The target was the Veg protein from Eubacteriales, possibly a single domain of it. Its binding site spread across strands, neighbouring loops and part of a helix, mixing hydrophobic patches with charged side chains.

Target sequence: MAVQQADINRVRASVSGQLGNKVMIQLDRGRNRVDIQEGVIKGAYPSVFTILVDDENEKNPPQLLSFSYADVLTRDIRMKLC

The starting binder was an antibody Fv: VH: QVQLQQSGPRLVRPSQTLSLTCAISGDSVSSNGIAWSWIRQSPSRGLEWLGRTIYFGEWDNDYAVSVKSRITVNPDTSRNQFTLQLNSVTPEDTALYYCARDNDGSDVDAFDYWGQGTLVTVSS VL: QSALTQPASVSGSPGQSITISCTGTSSNVGSMSLVTWYQQHPDKAPKVLLYYYRYRYSGVSSRFSGSKSGNTASLTISGLQAEDQADYHCSSVASYGPYVFGGGTKLTVL

Predicted structure:
């Protein structure tokens, strides 16, 4: 349960090495629902990183999602490189 | 209306430190998620991003690999400005230097406001 | 070494459409989804045209449009006008450095 700074640093380094790359993201919405979306890793910051979700077939504006590195460690977000 | 006003010397001798200042009006250097960058332009290299400072919950800096050993970008919240220091310059650092705002706050990823530019010559 | 390649120059006549390409390597620049396009007139700072490869910045004419395919993003200018004569730059995010620019393209309106 406890998230250590060394583990956060490893996730940050991994995310920083993948800037600009496509990822499939899986969000647990807490209801037996799995949201699977394609995104692009846009930025990495000390505590958070951002993913751009922009569906070419939708009329909606692009959505920039923010996650903490801890969200990866707690599996609140799962990511798979494309 | 956001405006960026640059100041600093136009002539710097080799081996010295190039120092430039960018004063901000219409926004804050500490605005959450807004990056403040230095970019230079030369005929031989085109546009070249050098580095930034950003406040996103805490302060962070990021620098281009090509200058990382020589560059510092610092915010100054009391004067609402940010600075460039580039140490140990050579004639290859001769360029037109810009400061610019990177606006992330509205899902836009662009340098949307630029300073007027400062042509810096590095020469004996 | 630029991670984004643009043609050095392109030209077109008034009223025509032209396209400027911006090509990255898959190892250094992943998705073209983060490409931003800038217009720069002589003695002026660059001005943003498109972000996220296809969205026009506020106040930009609908004559400017963007697309991507594979490792290439493209800026298309339709209804070419004399005022479009300028340098055009692309930028993106790269894994080894957070911001990279292409080498720039000089557009001449004939």
């Amino acid at each position: 349960m406890a998230v250590q700074q060394a583990d956060i640093n490893r996730v940050r380094a991994s995310v920083s090495g993948q800037l600009g790359n496509k990822v499939m993201i899986q969000l647990d919405r807490g209801r037996n629902r799995v949201d699977i979306q394609e995104g692009v890793i846009k930025g990495a910051y000390p505590s958070v990183f951002t993913i751009l979700v922009d569906d070419e077939n939708e009329k909606n504006p692009p959505q920039l999602l923010s996650f903490s590195y801890a969200d990866v460690l707690t599996r609140d977000i799962r990511m798979k490189l494309c | 209306q956001v405006q960026l006003q640059q100041s600093g010397p136009r002539l710097v001798r080799p081996s010295q430190t190039l120092s430039l200042t960018c004063a901000i009006s219409g926004d804050s250097v500490s605005s959450n998620g807004i990056a403040w960058s230095w970019i230079r332009q030369s005929p031989s290299r085109g546009l070249e991003w050098l580095g930034r400072t950003i406040y996103f919950g805490e302060w962070d800096n990021d620098y281009a690999v090509s200058v990382k050993s020589r560059i510092t970008v610092n915010p100054d919240t009391s004067r609402n400005q940010f600075t460039l220091q580039l140490n140990s310059v050579t004639p290859e650092d001769t360029a037109l230097y810009y400061c610019a705002r990177d606006n992330d706050g509205s899902d836009v990823d662009a340098f949307d406001y630029w300073g007027q530019g400062t042509l810096v010559t590095v020469s004996s | 070494q630029s991670a984004l390649t643009q043609p050095a120059s392109v030209s077109g006549s008034p009223g025509q459409s032209i396209t400027i390409s911006c090509t990255g390597t898959s190892s250094n620049v992943g998705s073209m989804s983060l490409v931003t396009w800038y217009q720069q007139h002589p003695d002026k700072a660059p001005k943003v045209l498109l972000y996220y490869y296809r969205y026009r910045y506020s106040g930009v004419s609908s004559r400017f449009s963007g697309s991507k395919s594979g490792n290439t993003a493209s800026l298309t200018i339709s209804g070419l006008q004399a005022e479009d004569q300028a340098d055009y730059h692309c930028s993106s995010v790269a894994s080894y450095g957070p911001y990279v620019f292409g080498g720039g393209t000089k557009l001449t309106v004939l």

Heavy- and light-chain residues carry the prefixes H: and L:, while target residues have none. Numbering is sequential along each chain. All structures and binding outcomes here were computed, and none was measured.

In the starting model, H:Ile54 and H:Phe56 rested against Tyr45, and H:Asp60 paired with Arg12. Lys42 formed salt bridges with H:Asp104 and H:Asp109, while L:Leu34 and L:Tyr52 lay against it and Leu52. L:Arg54 and L:Lys68 met an acidic loop at Asp54 and Glu56.

## Step 1: L:L34Y and L:R54V

Together, L:L34Y and L:R54V underperformed the starting design in silico and were dropped. Leucine had touched Val40, Lys42 and Leu52, but the larger tyrosine reached only Leu52, and valine could not replace the arginine's salt bridge to Asp54. The pose shifted, losing hydrogen bonds to Tyr45 and Gly20. Either change could have been responsible.

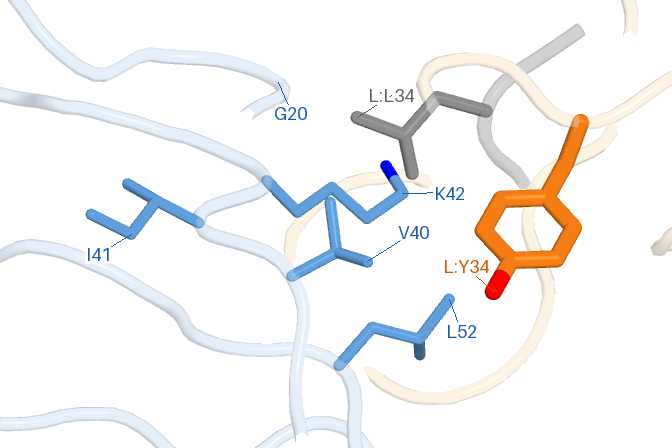
L:L34Y near Val40, Lys42 and Leu52, with the old side chain gray, the new one orange and target residues blue. The close-ups each come from a single predicted structure, whose polar contacts are dashed; the discussion ignores those that don't recur across predictions.

## Step 2: H:D104F and L:L34Y

Pairing H:D104F with L:L34Y gave a variant that greatly underperformed the start in silico. No reliable pose emerged, so its contacts were unknown. Phenylalanine could supply neither the aspartate's salt bridge to Lys42 nor its hydrogen bond to Tyr45, and the tyrosine may also have crowded Lys42.

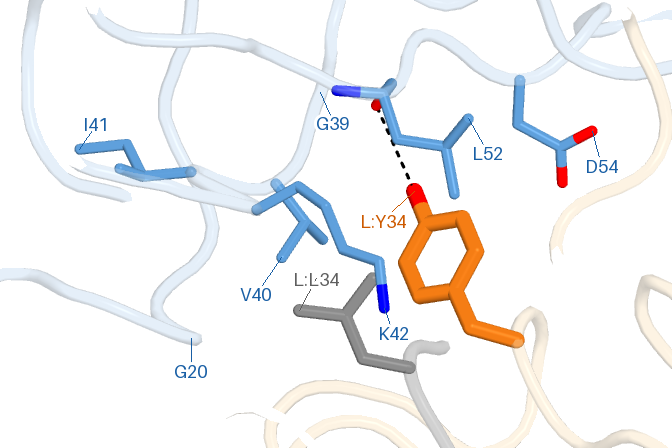
L:L34Y shown with Val40, Lys42, Leu52 and Asp54.

## Step 3: H:D109Y and L:L34F

The variant carrying H:D109Y and L:L34F underperformed by a wide margin in silico and could not be placed with confidence. Both original residues had contacted Lys42, the aspartate through a salt bridge. Trading that charge and a compact leucine for aromatic rings plausibly spoiled the fit around the lysine.

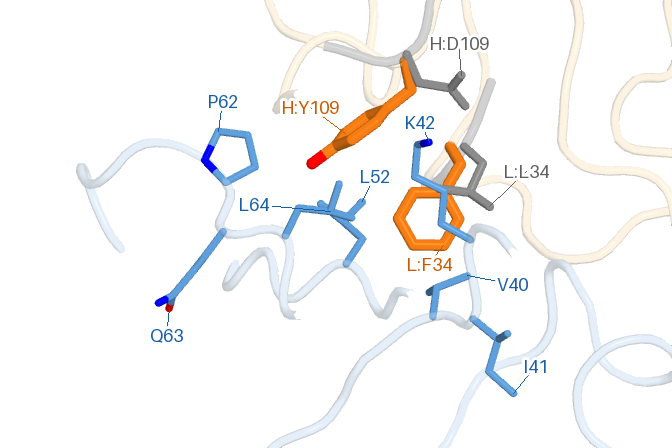
L:L34F and H:D109Y laid onto the earlier pose, beside Val40, Lys42 and Leu52.

## Step 4: H:D107F

On its own, H:D107F underperformed the start in silico. This CDR-H3 aspartate had only grazed Leu64, and phenylalanine merely brushed Pro62 and Leu64. Such faint contacts did not explain the result, although leaving a hydrophobic ring with so little to rest on may have been costly.

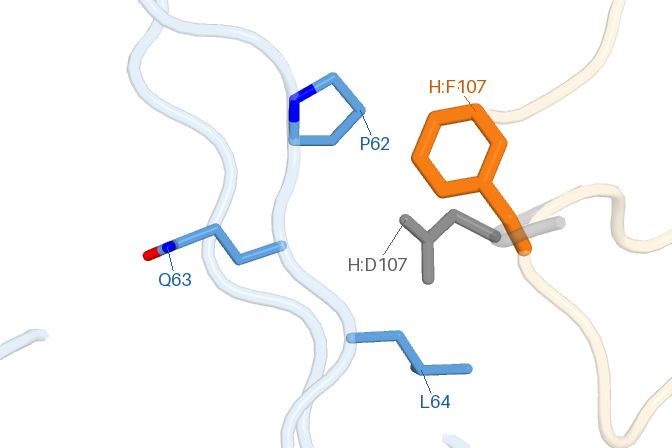
H:D107F beside Pro62, Gln63 and Leu64.

## Step 5: H:D60Y and L:A94Y

With H:D60Y and L:A94Y, the binder underperformed severely in silico and had no dependable pose. H:Asp60 in CDR-H2 had paired with Arg12 and leaned on Pro46, whereas L:Ala94 in CDR-L3 had scarcely reached Leu19. The missing charge was a plausible cause, as was added bulk near Leu19.

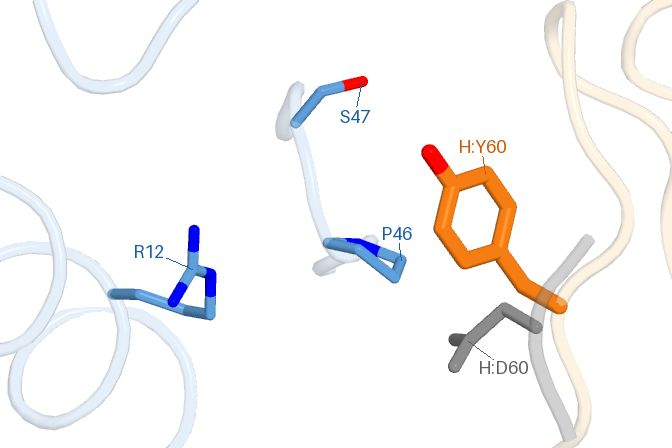
H:D60Y with Arg12, Pro46 and Ser47.

## Step 6: L:V29N

The single change L:V29N outperformed the start in silico, giving the best design so far. Valine at this CDR-L1 position had made no lasting contact. Asparagine lay against Lys22 and hydrogen-bonded to the backbone of Lys22 and Cys82, something a hydrocarbon side chain cannot do. Its neighbour L:Asn28 gained hydrogen bonds to Asn21 and the Leu19 backbone, and L:Tyr96 gained a backbone bond with Ser16. The amide probably helped seat the loop, although L:Ser31 lost contact with Val40.

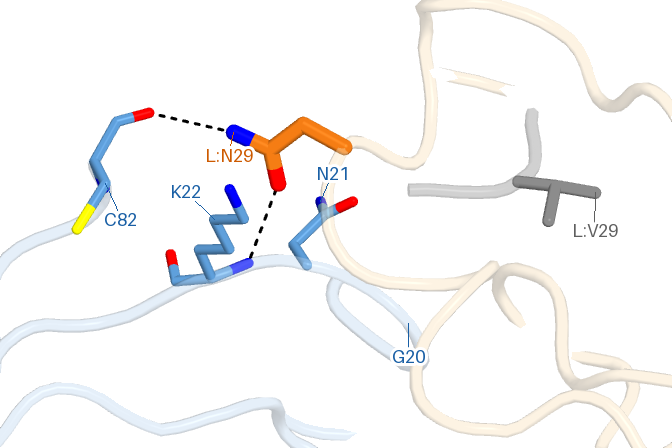
L:V29N near Asn21, Lys22 and Cys82, with the old binder laid onto the new pose.

## Step 7: L:R54N

In silico, L:R54N underperformed the best design so far. The CDR-L2 arginine had formed a salt bridge with Asp54, but the shorter, neutral asparagine found no stable partner. L:Tyr55 also lost its hydrogen bond to Asp54. Because this change stood alone, it suggested that the acidic loop favored a long, positive side chain here.

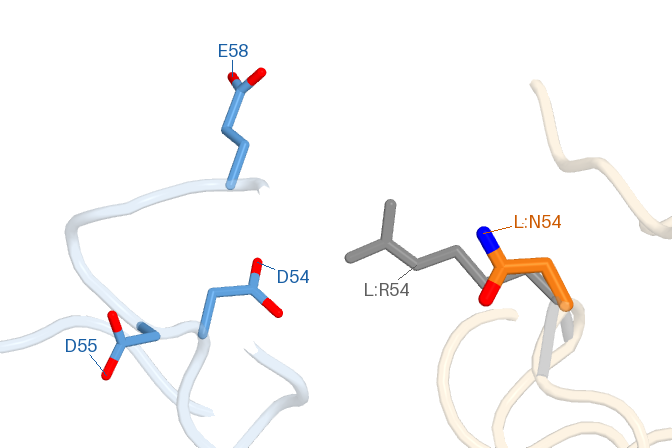
L:R54N with Asp54, Asp55 and Glu58.

## Step 8: L:R54F and L:Y55F

Combining L:R54F and L:Y55F made the design underperform heavily in silico. Asp54 lost both its salt bridge to the arginine and its hydrogen bond to the tyrosine. L:Phe54 made no sustained contact, while L:Phe55 settled against Asn60, Pro61 and Pro62, and L:Tyr52 left Lys42. The added packing apparently could not make up for these losses.

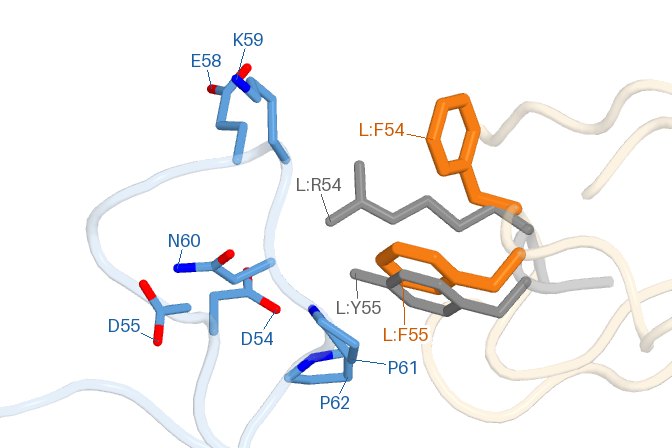
L:R54F and L:Y55F near Asp54, Asn60, Pro61 and Pro62.

## Step 9: H:D109N and L:Y53T

H:D109N with L:Y53T roughly matched the best design so far in silico and was not kept. Asparagine stayed against Lys42 without the salt bridge, threonine gave up a marginal contact with Asp54, and L:Tyr96 lost its contacts with Ser16 and Gly17. The charge at H:109 seemed dispensable here, perhaps because H:Asp104 still paired with the lysine.

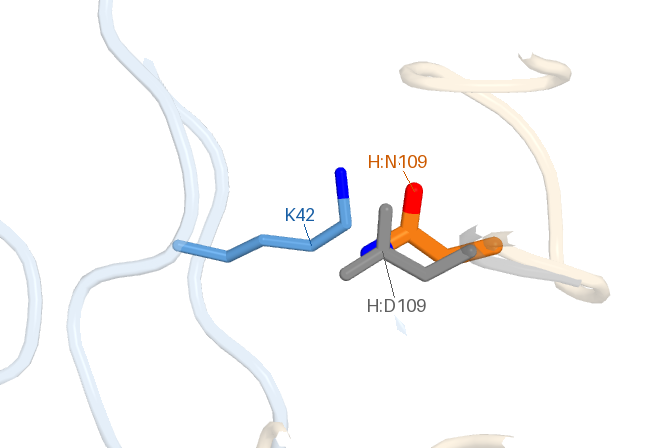
H:D109N beside Lys42.

## Step 10: L:S95H

L:S95H made little difference in silico, so serine stayed. The CDR-L3 serine had hydrogen-bonded to the Gly17 backbone, whereas histidine only skimmed Ser16, Gly17 and Leu19. L:Tyr96 again lost its contacts there, while H:Glu58 gained a hydrogen bond to Ser47. This edge of the interface appeared tolerant.

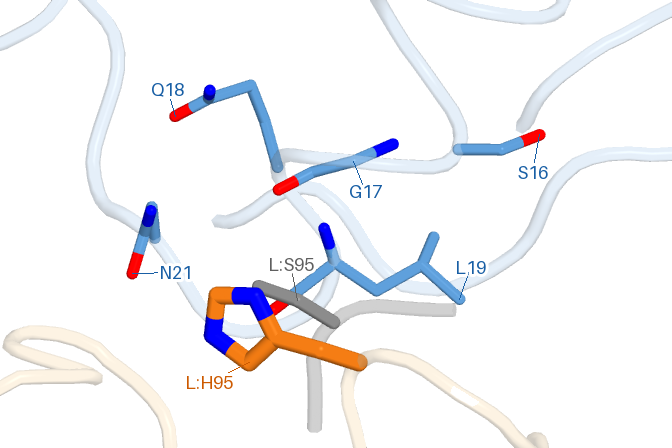
L:S95H near Ser16, Gly17 and Leu19.

## Step 11: H:N103D and H:D104E

The CDR-H3 changes H:N103D and H:D104E outperformed the best design so far in silico, and both were carried forward. H:103 had no persistent target contact before or after. The longer H:Glu104 kept the hydrogen bond to Tyr45 and added packing against it, but lost the Lys42 salt bridge. New hydrogen bonds joined H:Glu58 to Ser47, H:Asp107 to the Leu64 backbone and L:Arg54 to the Asp55 backbone, while CDR-L3 loosened at Ser16 and Gly17. The gain may have reflected this broader adjustment, and could not be assigned to either change.

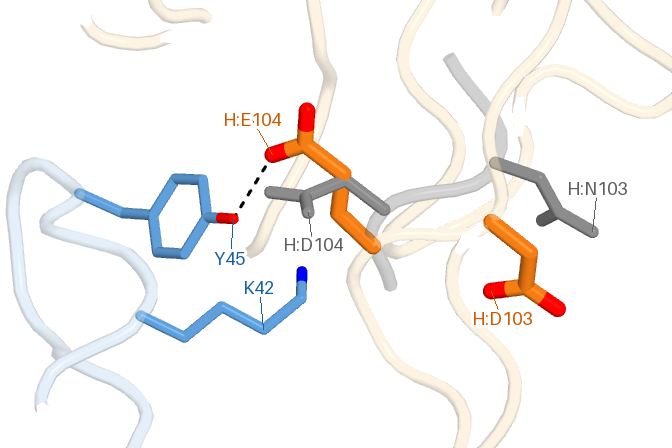
H:N103D and H:D104E with Lys42 and Tyr45.

## Step 12: H:D107Y and L:R54Y

A variant with H:D107Y and L:R54Y underperformed sharply in silico. H:Tyr107 rested on Pro61 and Pro62 in place of the aspartate's hydrogen bond to the Leu64 backbone. L:Tyr54 lost the arginine's salt bridge to Asp54 and its bonds to the backbone of Asp55 and Glu56. Light-chain contacts with Gly20, Leu52 and Lys42 also suffered. Aromatic rings seemed poor substitutes for these charged residues, though their effects were not separated.

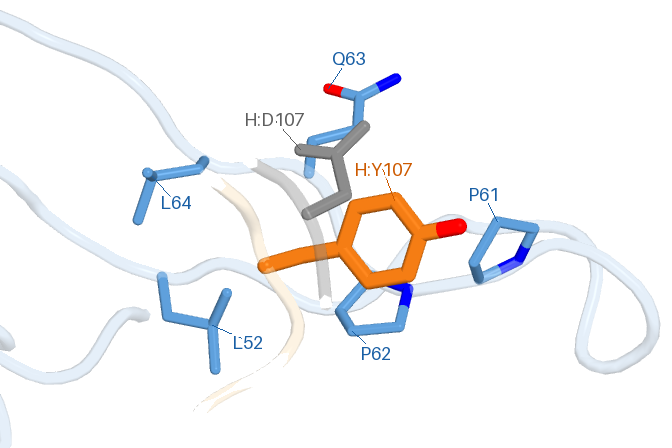
H:D107Y near Pro61, Pro62 and Leu64.

## Step 13: H:S30N and L:S33D

H:S30N plus L:S33D underperformed in silico. H:30 in CDR-H1 had no regular contact in either form. L:Ser33 had lightly touched Val40 and Leu52, and aspartate pressed against Val40, placing a charge beside a hydrophobic side chain. That mismatch may have contributed, as CDR-L2 also lost hydrogen bonds to Asp54 and Asp55, but neither change was tested alone.

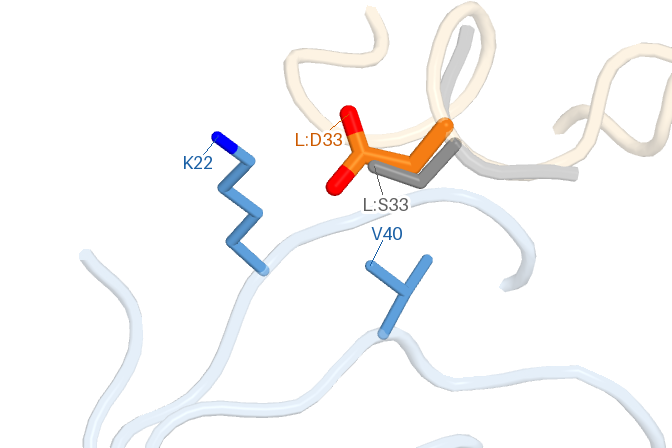
L:S33D with Lys22 and Val40.

## Step 14: H:E58S and L:N28D

After H:E58S and L:N28D, performance in silico was about level, and neither was retained. Serine lost the glutamate's hydrogen bond to Ser47 and most of its contact with Pro46. L:Asp28 lost the asparagine's bonds to Leu19 and Asn21, while L:Asn29 gained one to Lys22. The lost bonds were apparently either minor or compensated.

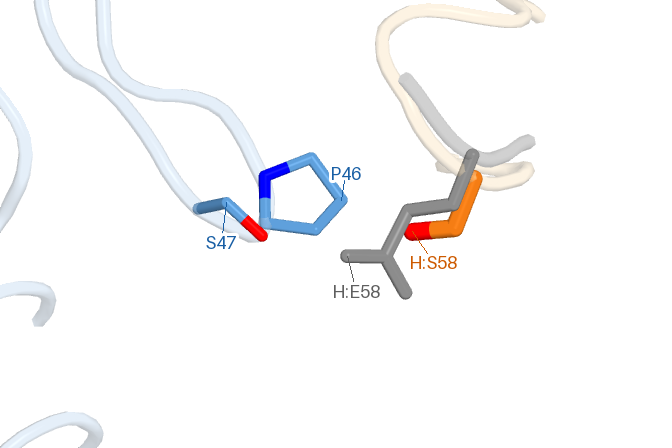
H:E58S beside Pro46 and Ser47.

## Step 15: H:E58Y and L:Y52K

Introducing H:E58Y and L:Y52K left the binder underperforming drastically in silico, with no trustworthy pose. H:Glu58 had contacted Pro46 and Ser47, and the L:Tyr52 ring had covered Lys42, Leu52 and Pro62. Lysine would remove that broad surface and bring a like charge near Lys42, a plausible explanation that did not exclude a cost from H:Tyr58.

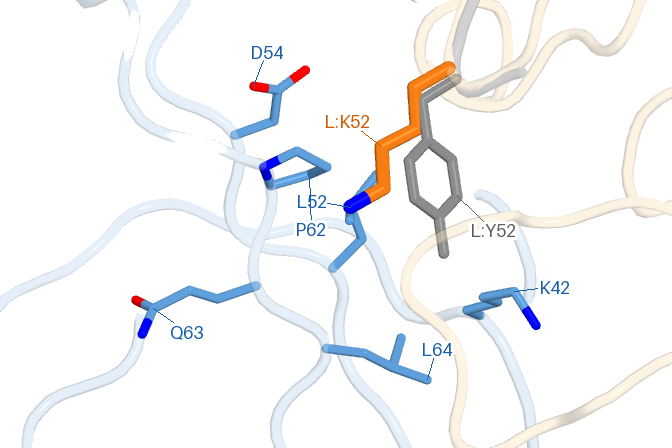
L:Y52K laid onto the earlier pose, near Lys42, Leu52 and Pro62.

## Step 16: H:D102T and H:A110G

With H:D102T and H:A110G, the binder outperformed the best design so far in silico and replaced it. Neither CDR-H3 position held a stable target contact before or after, yet H:Glu104 gained a salt bridge to Lys42. The pair may have altered the loop's shape or flexibility enough for the glutamate to reach the lysine. Their individual roles remained unknown.

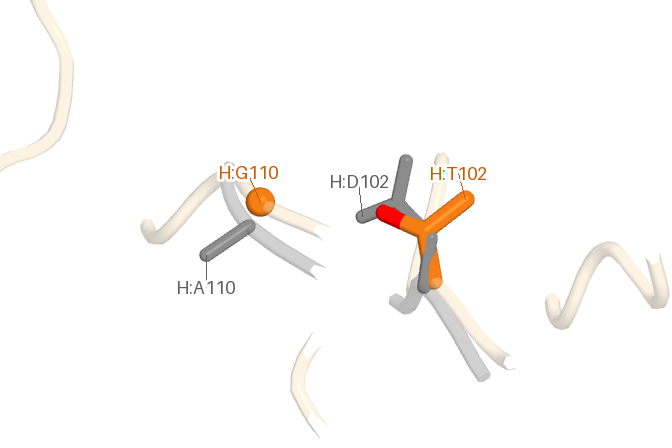
H:D102T and H:A110G, with no target residue close enough to be drawn.

## Step 17: H:S30N and H:E58R

H:S30N and H:E58R performed on a par with the best design so far in silico and were set aside. H:Asn30, like the serine, did not engage the target. Arginine kept the contact with Pro46 but lost the hydrogen bond to Ser47. Tolerance of this reversal suggested that charge mattered little at H:58.

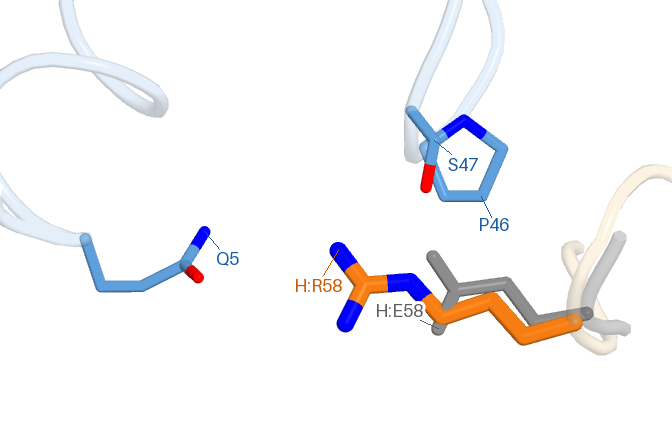
H:E58R with Gln5, Pro46 and Ser47.

## Step 18: L:S31I and L:Y55L

The combination of L:S31I and L:Y55L came out about even in silico and was not adopted. Isoleucine preserved the backbone hydrogen bond with Gly20 and added packing there. Leucine still lay against Pro62 but lost the tyrosine's contacts with Asp54. Elsewhere, L:Lys68 lost its salt bridge to Glu56 and L:Tyr53 gained a hydrogen bond to the target's Glu58, so gains and losses may have balanced.

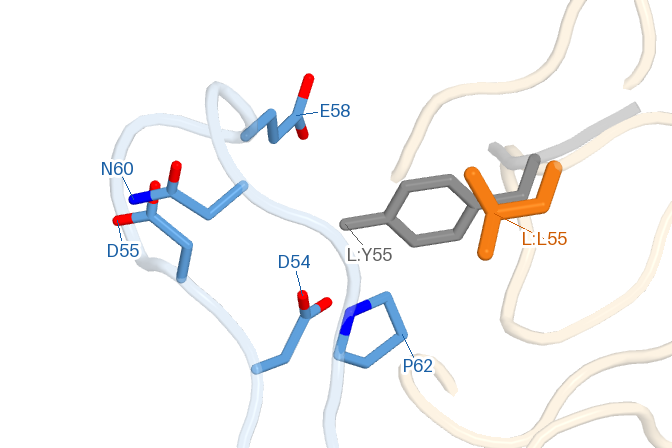
L:Y55L near Asp54, Asn60 and Pro62.

## The best design and what the predictions favored

The best design overall came from step 16. It carried L:V29N, H:D102T, H:N103D, H:D104E and H:A110G, had a confidently predicted interface, and far outperformed the start in silico.

Its sequence: VH: QVQLQQSGPRLVRPSQTLSLTCAISGDSVSSNGIAWSWIRQSPSRGLEWLGRTIYFGEWDNDYAVSVKSRITVNPDTSRNQFTLQLNSVTPEDTALYYCARTDEGSDVDGFDYWGQGTLVTVSS VL: QSALTQPASVSGSPGQSITISCTGTSSNNGSMSLVTWYQQHPDKAPKVLLYYYRYRYSGVSSRFSGSKSGNTASLTISGLQAEDQADYHCSSVASYGPYVFGGGTKLTVL

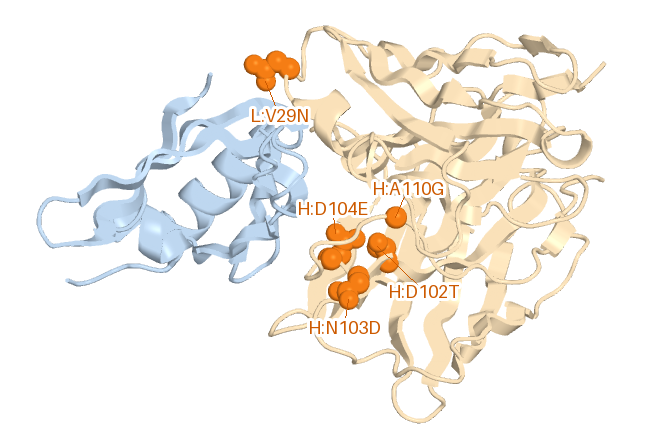
The whole final complex, with the target pale blue, the binder pale orange and side chains that differ from the start as orange spheres.

At the centre of the site, the predictions favored acidic residues and close packing around Lys42. H:Glu104 reached both Lys42 and Tyr45, supported by aspartate at H:109, where asparagine was also tolerated. Leucine at L:34 and tyrosine at L:52 covered the Val40, Leu52 and Pro62 surface. H:Ile54 and H:Phe56 supplied hydrophobic contact with Tyr45, though neither was varied.

Around that centre, the models preferred matching polar groups: arginine at L:54 for the acidic loop, asparagine at L:29 for the Lys22 and Cys82 backbone, and aspartate at H:107 near Leu64, each supported by a single change. The case for aspartate at H:60, opposite Arg12, rested on a paired change. CDR-H3 residues without target contacts mattered too, whereas H:58, L:28, L:31 and L:95 accepted some substitutions.

The main thing the predictions argued against was replacing these charged contacts or L:Leu34 with aromatic rings. Every variant with an aromatic at H:60, H:104, H:107, H:109, L:34 or L:54 underperformed in silico, although most carried a second change. Paired changes also cautioned against a positive charge at L:52 and a negative one at L:33.